# Designing a minibinder for an Enterococcus LXG domain-containing protein

The target is an LXG domain-containing protein from Enterococcus.

Target sequence: MGYELKVKTEALMEQKDGLKNGFLSIHNGLVNIEKALTDIESKGYQGMAADSLTELMEVIKSDVIAPTDRYNDLVLSSLNATFETFNQL

Starting binder: MLKILKRGIKRNEKYLDKLEKKKKEKKKSGESDEEFAKKIAKDKLEVLEGVEKDLNSVKIPDDEKNKKLKKNFDAIKAAIAGIIEFLKEVIN

Backbone model:
Amino acid sequence: MGYELKVKTEALMEQKDGLKNGFLSIHNGLVNIEKALTDIESKGYQGMAADSLTELMEVIKSDVIAPTDRYNDLVLSSLNATFETFNQL
Amino acid sequence: MLKILKRGIKRNEKYLDKLEKKKKEKKKSGESDEEFAKKIAKDKLEVLEGVEKDLNSVKIPDDEKNKKLKKNFDAIKAAIAGIIEFLKEVIN
Repeated sequence: MGYELKVKTEALMEQKDGLKNGFLSIHNGLVNIEKALTDIESKGYQGMAADSLTELMEVIKSDVIAPTDRYNDLVLSSLNATFETFNQL
Repeated sequence: MLKILKRGIKRNEKYLDKLEKKKKEKKKSGESDEEFAKKIAKDKLEVLEGVEKDLNSVKIPDDEKNKKLKKNFDAIKAAIAGIIEFLKEVIN
């Protein structure tokens, strides 16, 4: 169990790296959406309700970007903790 | 979306707390490495099956402008599925 478990968890490093890279791509996509909204705000204005756009951007940061990043970080860190625990057996 | 994310965050945080508690219990009880690994694998399997469900709940249009995003999500799902199969082997 101990040695075989170690070998199997090491063989899953490719899957773990795939998760990390996939989550980074999601983060970058979310940041690009935020940037697009910022660009609209800076360019887009004749009579626009700037306060409403600012509020939308803050909601996207707090309710989409931050919790998505937290979710993904926890998936990776809890997986790392699990694999490290198995490696020490 | 936000509700799903918060639930998943809480589930992973609870798993980490359970892991630390069971590590301490193993040291005190003299539980075998095999028995311990199976218990942790069961806990982690439940969490990852939840992540799999969350990923499956995301609807990505099957069109050209979303092709790269869909491929990225499919790769994440495949990685999660591979780890799930490993955990099932540990349990058995």

No affinity measurements back this account; every structure and outcome is a prediction.

## 1. F36->L + F86->I

Binder F36 rests on target T85 and L89, while binder F86 meets target L5, K8, T9, L12 and F86. Is F36->L + F86->I predicted to strengthen or weaken binding?

It is predicted to strengthen it, so this becomes the working design. L36 only grazes target L89, and I86 sits against target K8, A11 and L12. Binder I83 and L87 now reach target L12 too. Smaller side chains may let the helices settle together, though neither swap can be credited alone.

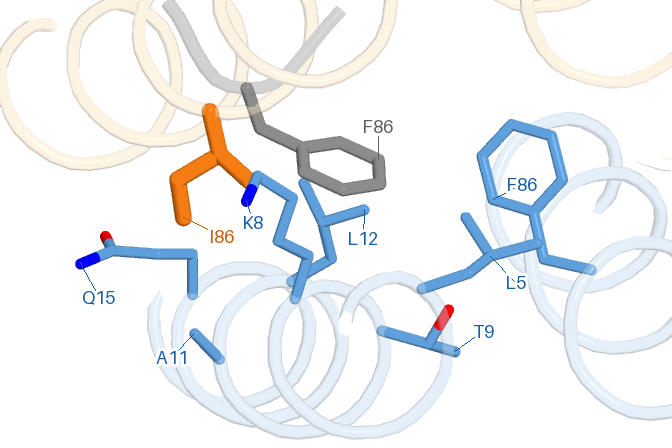
Binder F86->I near target K8, A11 and L12, with the old side chain gray, the new one orange and target residues blue. Here and below, any dashes link polar atoms that lie close in one sampled model; the text goes by what most predictions agree on, which may be fewer bonds.

## 2. I40->E

Binder I40, in helix 2, leans on target F86. What's the predicted verdict on I40->E?

Strongly unfavourable, with much weaker binding. E40 hydrogen-bonds to target T82 and touches T85 and F86, but that probably cannot repay the cost of taking a charge out of water and placing it beside an aromatic ring.

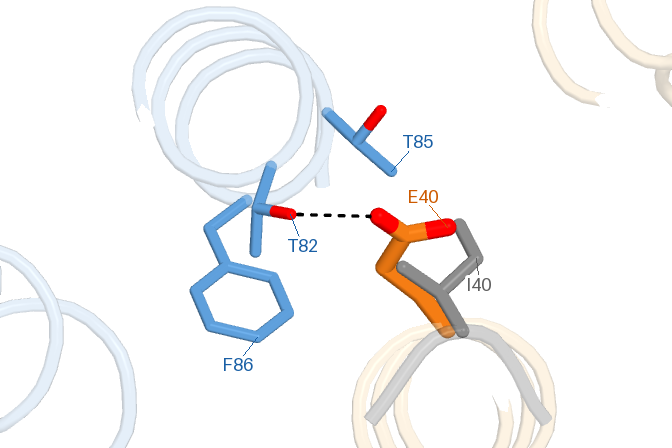
Binder I40->E with target T82, T85 and F86.

## 3. I76->M + L87->Y

In helix 3, binder I76 nestles among target L19, G22, F23 and I26, and binder L87 contacts target L12 and F86. What is the expected effect of I76->M + L87->Y on binding?

Decline, and a steep one. The model cannot place this binder reliably, so there are no new contacts to read. Either swap could be disturbing a close hydrophobic fit.

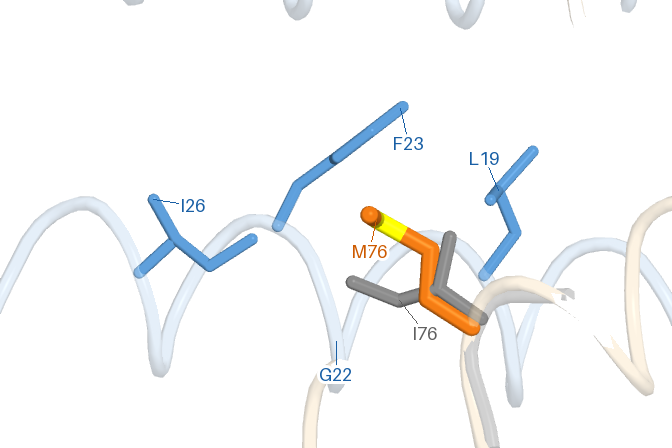
Binder I76->M with target L19, G22, F23 and I26.

## 4. L5->I + I83->E

Binder L5 lies against target P67, T68 and Y71, and binder I83 against target L12, Q15 and L79. Would L5->I + I83->E mature predicted affinity?

No, it erodes it. I5 keeps the same partners, while E83 retains only target L12. A charge among leucines is the likelier culprit, but the swaps are not separated.

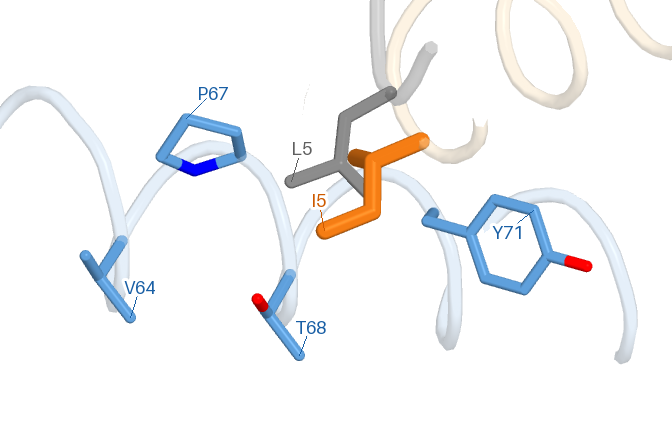
Binder L5->I with target V64, P67, T68 and Y71.

## 5. D33->V + I83->Y

Binder D33 touches target L89, and binder I83 again starts beside target L12, Q15 and L79. Does D33->V + I83->Y raise predicted binding?

It doesn't; it lowers it sharply. V33 adds target M1, while Y83 adds target F83 and hydrogen bonds to the backbone of target L12 and K16. Binder L87 loses target L12, however, and binder N72 loses its bond to target G22. The ring may crowd helix 3, though D33->V could also contribute.

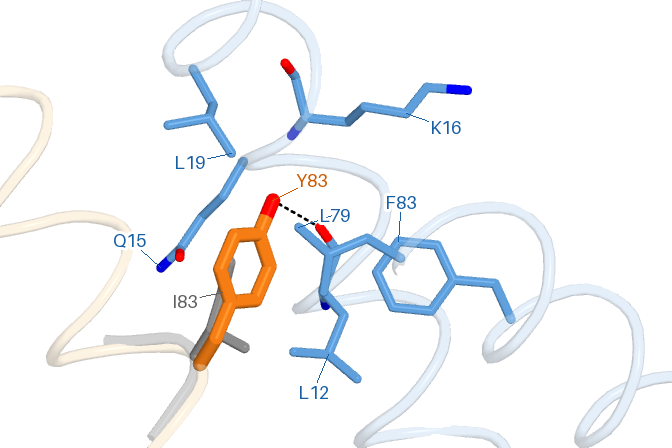
Binder I83->Y with target L12, Q15, K16, L19, L79 and F83.

## 6. Y15->F + I80->Q

Binder Y15 rests on target S78 and hydrogen-bonds to target T82. Binder I80 meets target L19. What's the modelled binding outcome of Y15->F + I80->Q?

A large reduction. Lacking the hydroxyl, F15 loses the T82 bond, and polar Q80 only brushes target L19. Binder V51 and D54 also let go of target Y71. Both swaps weaken a contact, so either could be responsible.

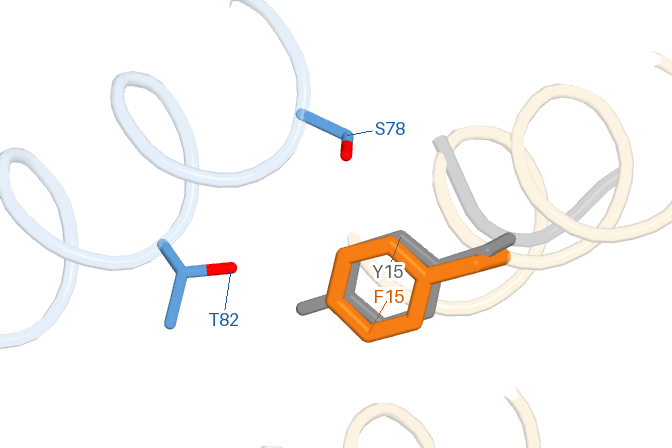
Binder Y15->F with target S78 and T82.

## 7. A79->S

Binder A79, in helix 3, touches target L19. Is A79->S predicted to strengthen or weaken binding?

The prediction is stronger binding, and S79 joins the working design. Serine keeps the same partner and shows no new hydrogen bond to the target, while binder L19 slips off target T85. The contacts don't explain the gain.

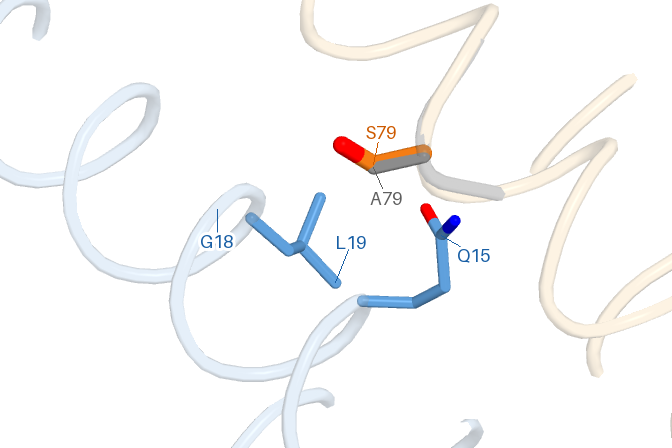
Binder A79->S with target Q15, G18 and L19.

## 8. F73->V

Binder F73 lies against target I26. What's the computed verdict on F73->V?

Unfavourable, with weaker binding. V73 scarcely reaches target I26, which suggests that valine is too short to cover this hydrophobic surface as the ring does.

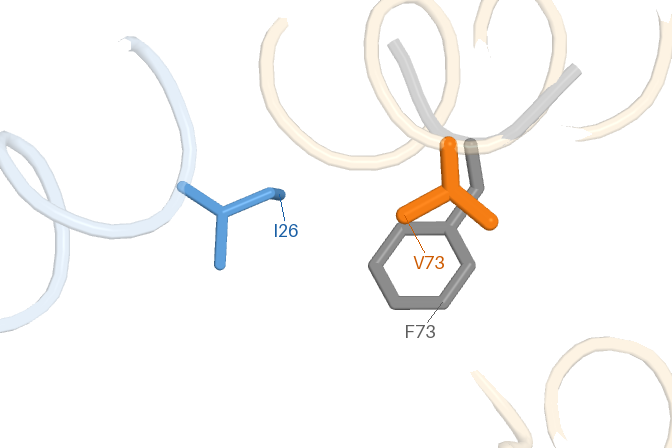
Binder F73->V with target I26.

## 9. D63->S

Binder D63 sits in a loop with no lasting target contact. What is the predicted effect of D63->S on binding?

None. S63 also stays clear of the target, which probably explains why losing the charge matters so little. The working design keeps D63.

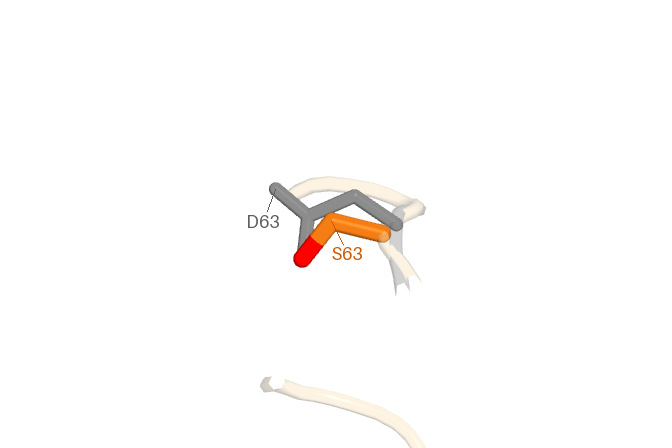
Binder D63->S, with no target residue near enough to draw.

## 10. K23->E

Binder K23, in helix 1, rests against target T85. Would K23->E be expected to mature affinity?

No, it erodes it badly. E23 keeps the contact and even adds a hydrogen bond to T85, so the contacts don't account for the loss. One possibility is that a negative charge is unwelcome near this acid-rich target.

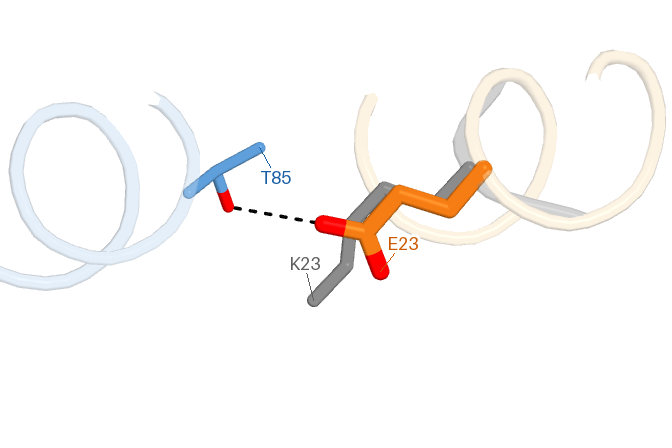
Binder K23->E with target T85.

## 11. I80->R

Binder I80 makes a hydrophobic contact with target L19. Does I80->R raise modelled binding?

It doesn't; it lowers it greatly. R80 only skims target L19 and F23, and binder L48, N72 and L87 lose their respective contacts with target L79, G22 and F86. Together with the glutamine in trial 6, this suggests the site suits a nonpolar side chain.

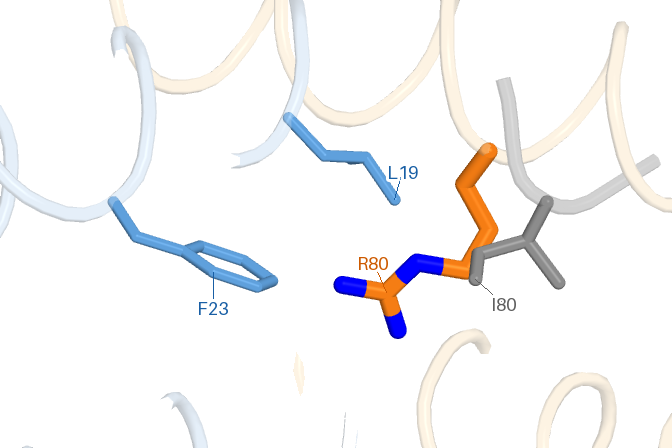
Binder I80->R with target L19 and F23.

## 12. K44->E + S79->I

Binder K44 hydrogen-bonds to target S78 and lies along target L79, while binder S79 touches target L19. What's the predicted binding outcome of K44->E + S79->I?

No meaningful shift, and neither swap is kept. E44 moves its hydrogen bond to target T82, and I79 spreads across target Q15, G18 and L19. Both may be tolerated, or their effects may cancel.

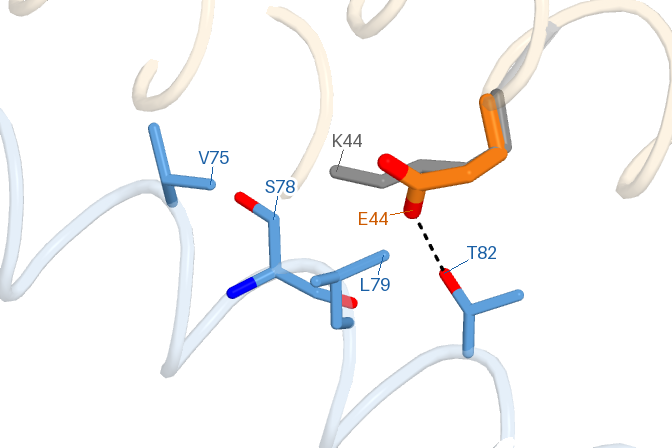
Binder K44->E with target V75, S78, L79 and T82.

## 13. E13->Q + A37->Q

Binder E13 forms a salt bridge with target R70 and touches target L74. Binder A37 fits against target L5 and F86. Is E13->Q + A37->Q predicted to strengthen or weaken binding?

It is predicted to weaken it greatly. Neutral Q13 loses the salt bridge. Q37 adds target L89 and a hydrogen bond to the backbone of target F86, but binder L87, E89 and V90 lose contacts with target L12 or K8. The missing charge pair, extra bulk at 37, or both could be to blame.

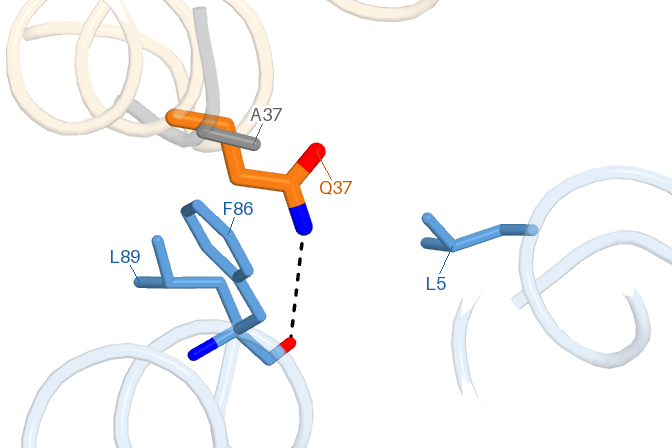
Binder A37->Q with target L5, F86 and L89.

## 14. A78->N

Binder A78 makes only glancing contact with target Q15. What's the modelled verdict on A78->N?

Neutral, with binding essentially unchanged. N78 is just as marginal a neighbour of Q15, so the position probably lies outside the main interface. Alanine stays.

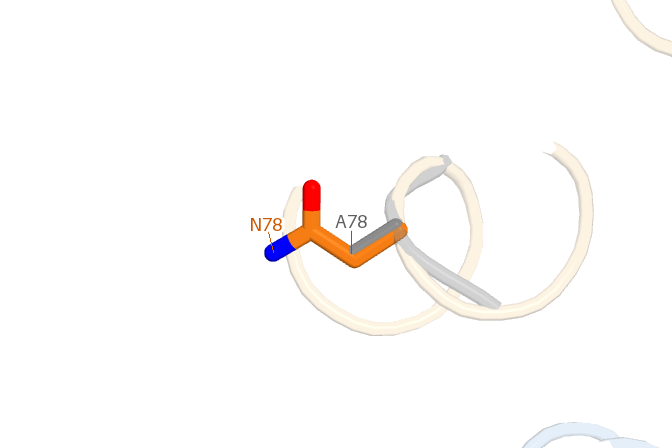
Binder A78->N, with no target residue near enough to draw.

## 15. S79->D

Binder S79 sits against target L19. What is the expected effect of S79->D on binding?

Decline, by a wide margin. D79 gains a hydrogen bond to the backbone of target L19, but the bonds from binder N12 to target S78 and binder N72 to target G22 disappear. Alanine, serine and, in a paired swap, isoleucine all fit here, so charge is a likelier problem than size.

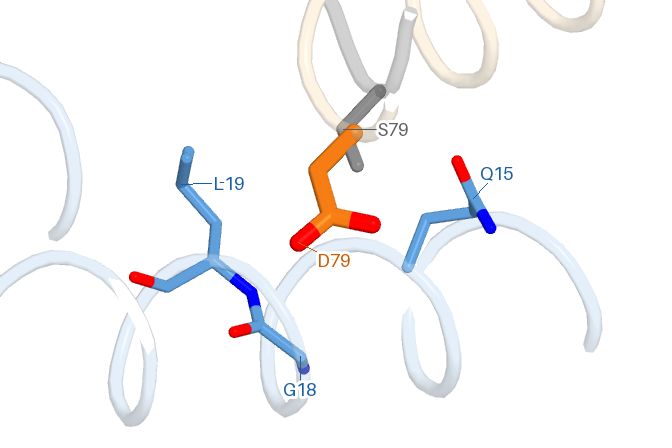
Binder S79->D with target Q15, G18 and L19.

## 16. L19->F

Binder L19, in helix 1, meets target A81. Would L19->F mature predicted affinity?

No, it erodes it severely. F19 extends to target T82 and T85, while binder V90 loses target L5. The ring may prop the helices apart despite touching more of the target.

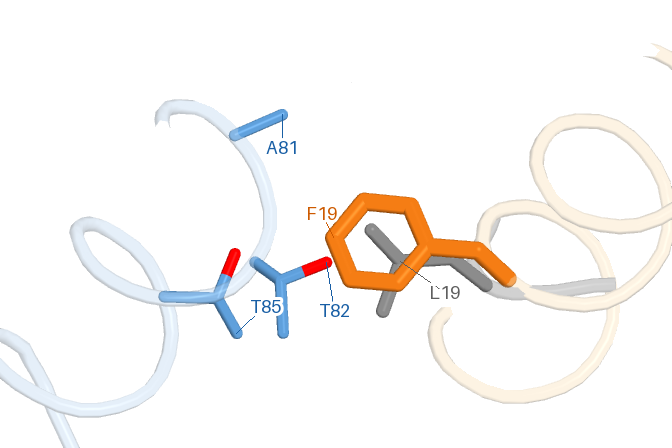
Binder L19->F with target A81, T82 and T85.

## 17. L87->Y

Binder L87 lies between target L12 and F86. Does L87->Y alone raise predicted binding?

It doesn't; it lowers it steeply. Y87 keeps both partners and reaches target T82, but binder L48 loses target L79. Tyrosine seems too bulky or polar for this spot. That could be enough to explain trial 3, leaving the effect of I76->M unknown.

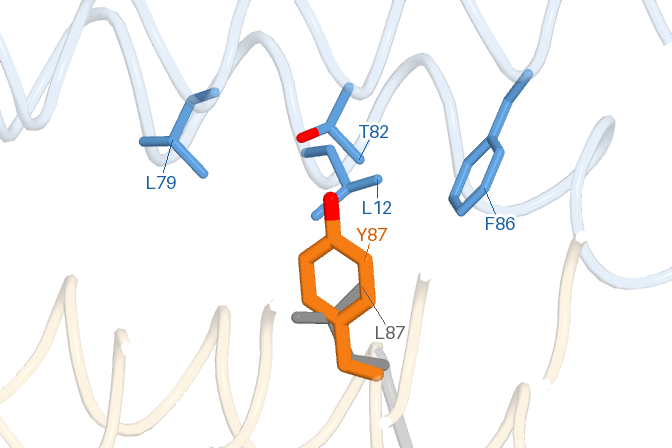
Binder L87->Y with target L12, L79, T82 and F86.

## 18. L16->I

Binder L16 rests on target S78. What's the computed binding outcome of L16->I?

A large reduction. I16 still touches S78, so the contacts offer no explanation. Isoleucine branches closer to the backbone, which may fit helix 1 less comfortably.

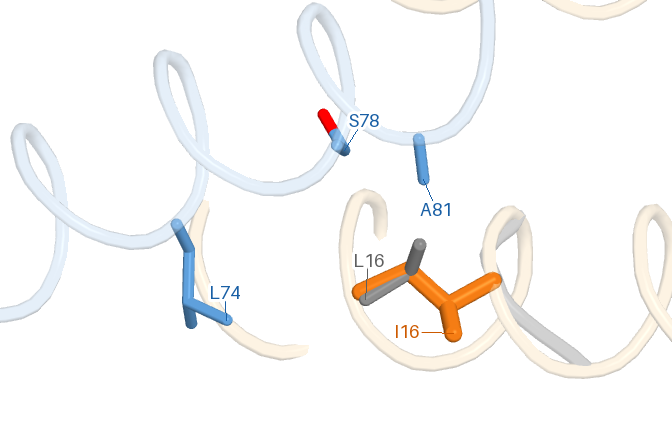
Binder L16->I with target L74, S78 and A81.

## 19. L36->F + N72->S

Binder L36 grazes target L89, and binder N72 hydrogen-bonds to the backbone of target G22. Is L36->F + N72->S predicted to strengthen or weaken binding?

Neither; predicted binding stays about level, and the pair is not kept. F36 regains its hold on target T85 and L89, while S72 loses the hydrogen bond and only brushes target G22, S25 and I26. The changes may offset each other, or neither may matter much.

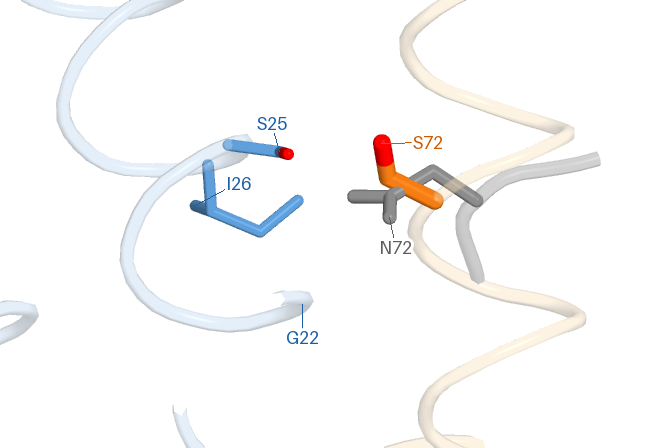
Binder N72->S with target G22, S25 and I26.

## What the predictions favor

The best design carries F36->L + F86->I + A79->S. It is predicted to bind far better than the start, with a confidently modelled interface.

Final binder: MLKILKRGIKRNEKYLDKLEKKKKEKKKSGESDEELAKKIAKDKLEVLEGVEKDLNSVKIPDDEKNKKLKKNFDAIKASIAGIIEILKEVIN

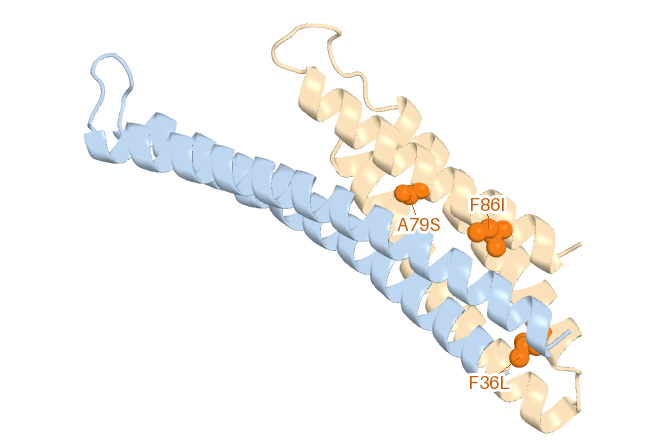
The final complex, with the target pale blue, the binder pale orange and side chains that differ from the start as orange spheres.

Along binder helix 3, the predictions favor hydrophobic side chains of the right size: a large one at 73 for target I26, isoleucine at 80 for target L19, and leucine at 87 for target L12 and F86. Binder I76, I83 and I86 complete this face, though they were changed only in paired swaps. Position 79 does best with small, uncharged serine.

In binder helix 2, the predictions favor nonpolar I40 against target F86, probably with a small residue at 37. In helix 1, they favor leucine at 16 and 19 and lysine at 23. The salt bridge from binder E13 to target R70 and the hydrogen bond from binder Y15 to target T82 look worth keeping, although neither was tested alone. Binder positions 63 and 78 appear more forgiving.

The changes to avoid are acids at binder 23, 40 and 79, arginine at 80, and aromatic rings at 19 and 87, with both acids and rings suspect at 83. Against this target, an added hydrogen bond or a wider contact often comes with weaker predicted binding, so a snug, chemically matched fit is the better guide.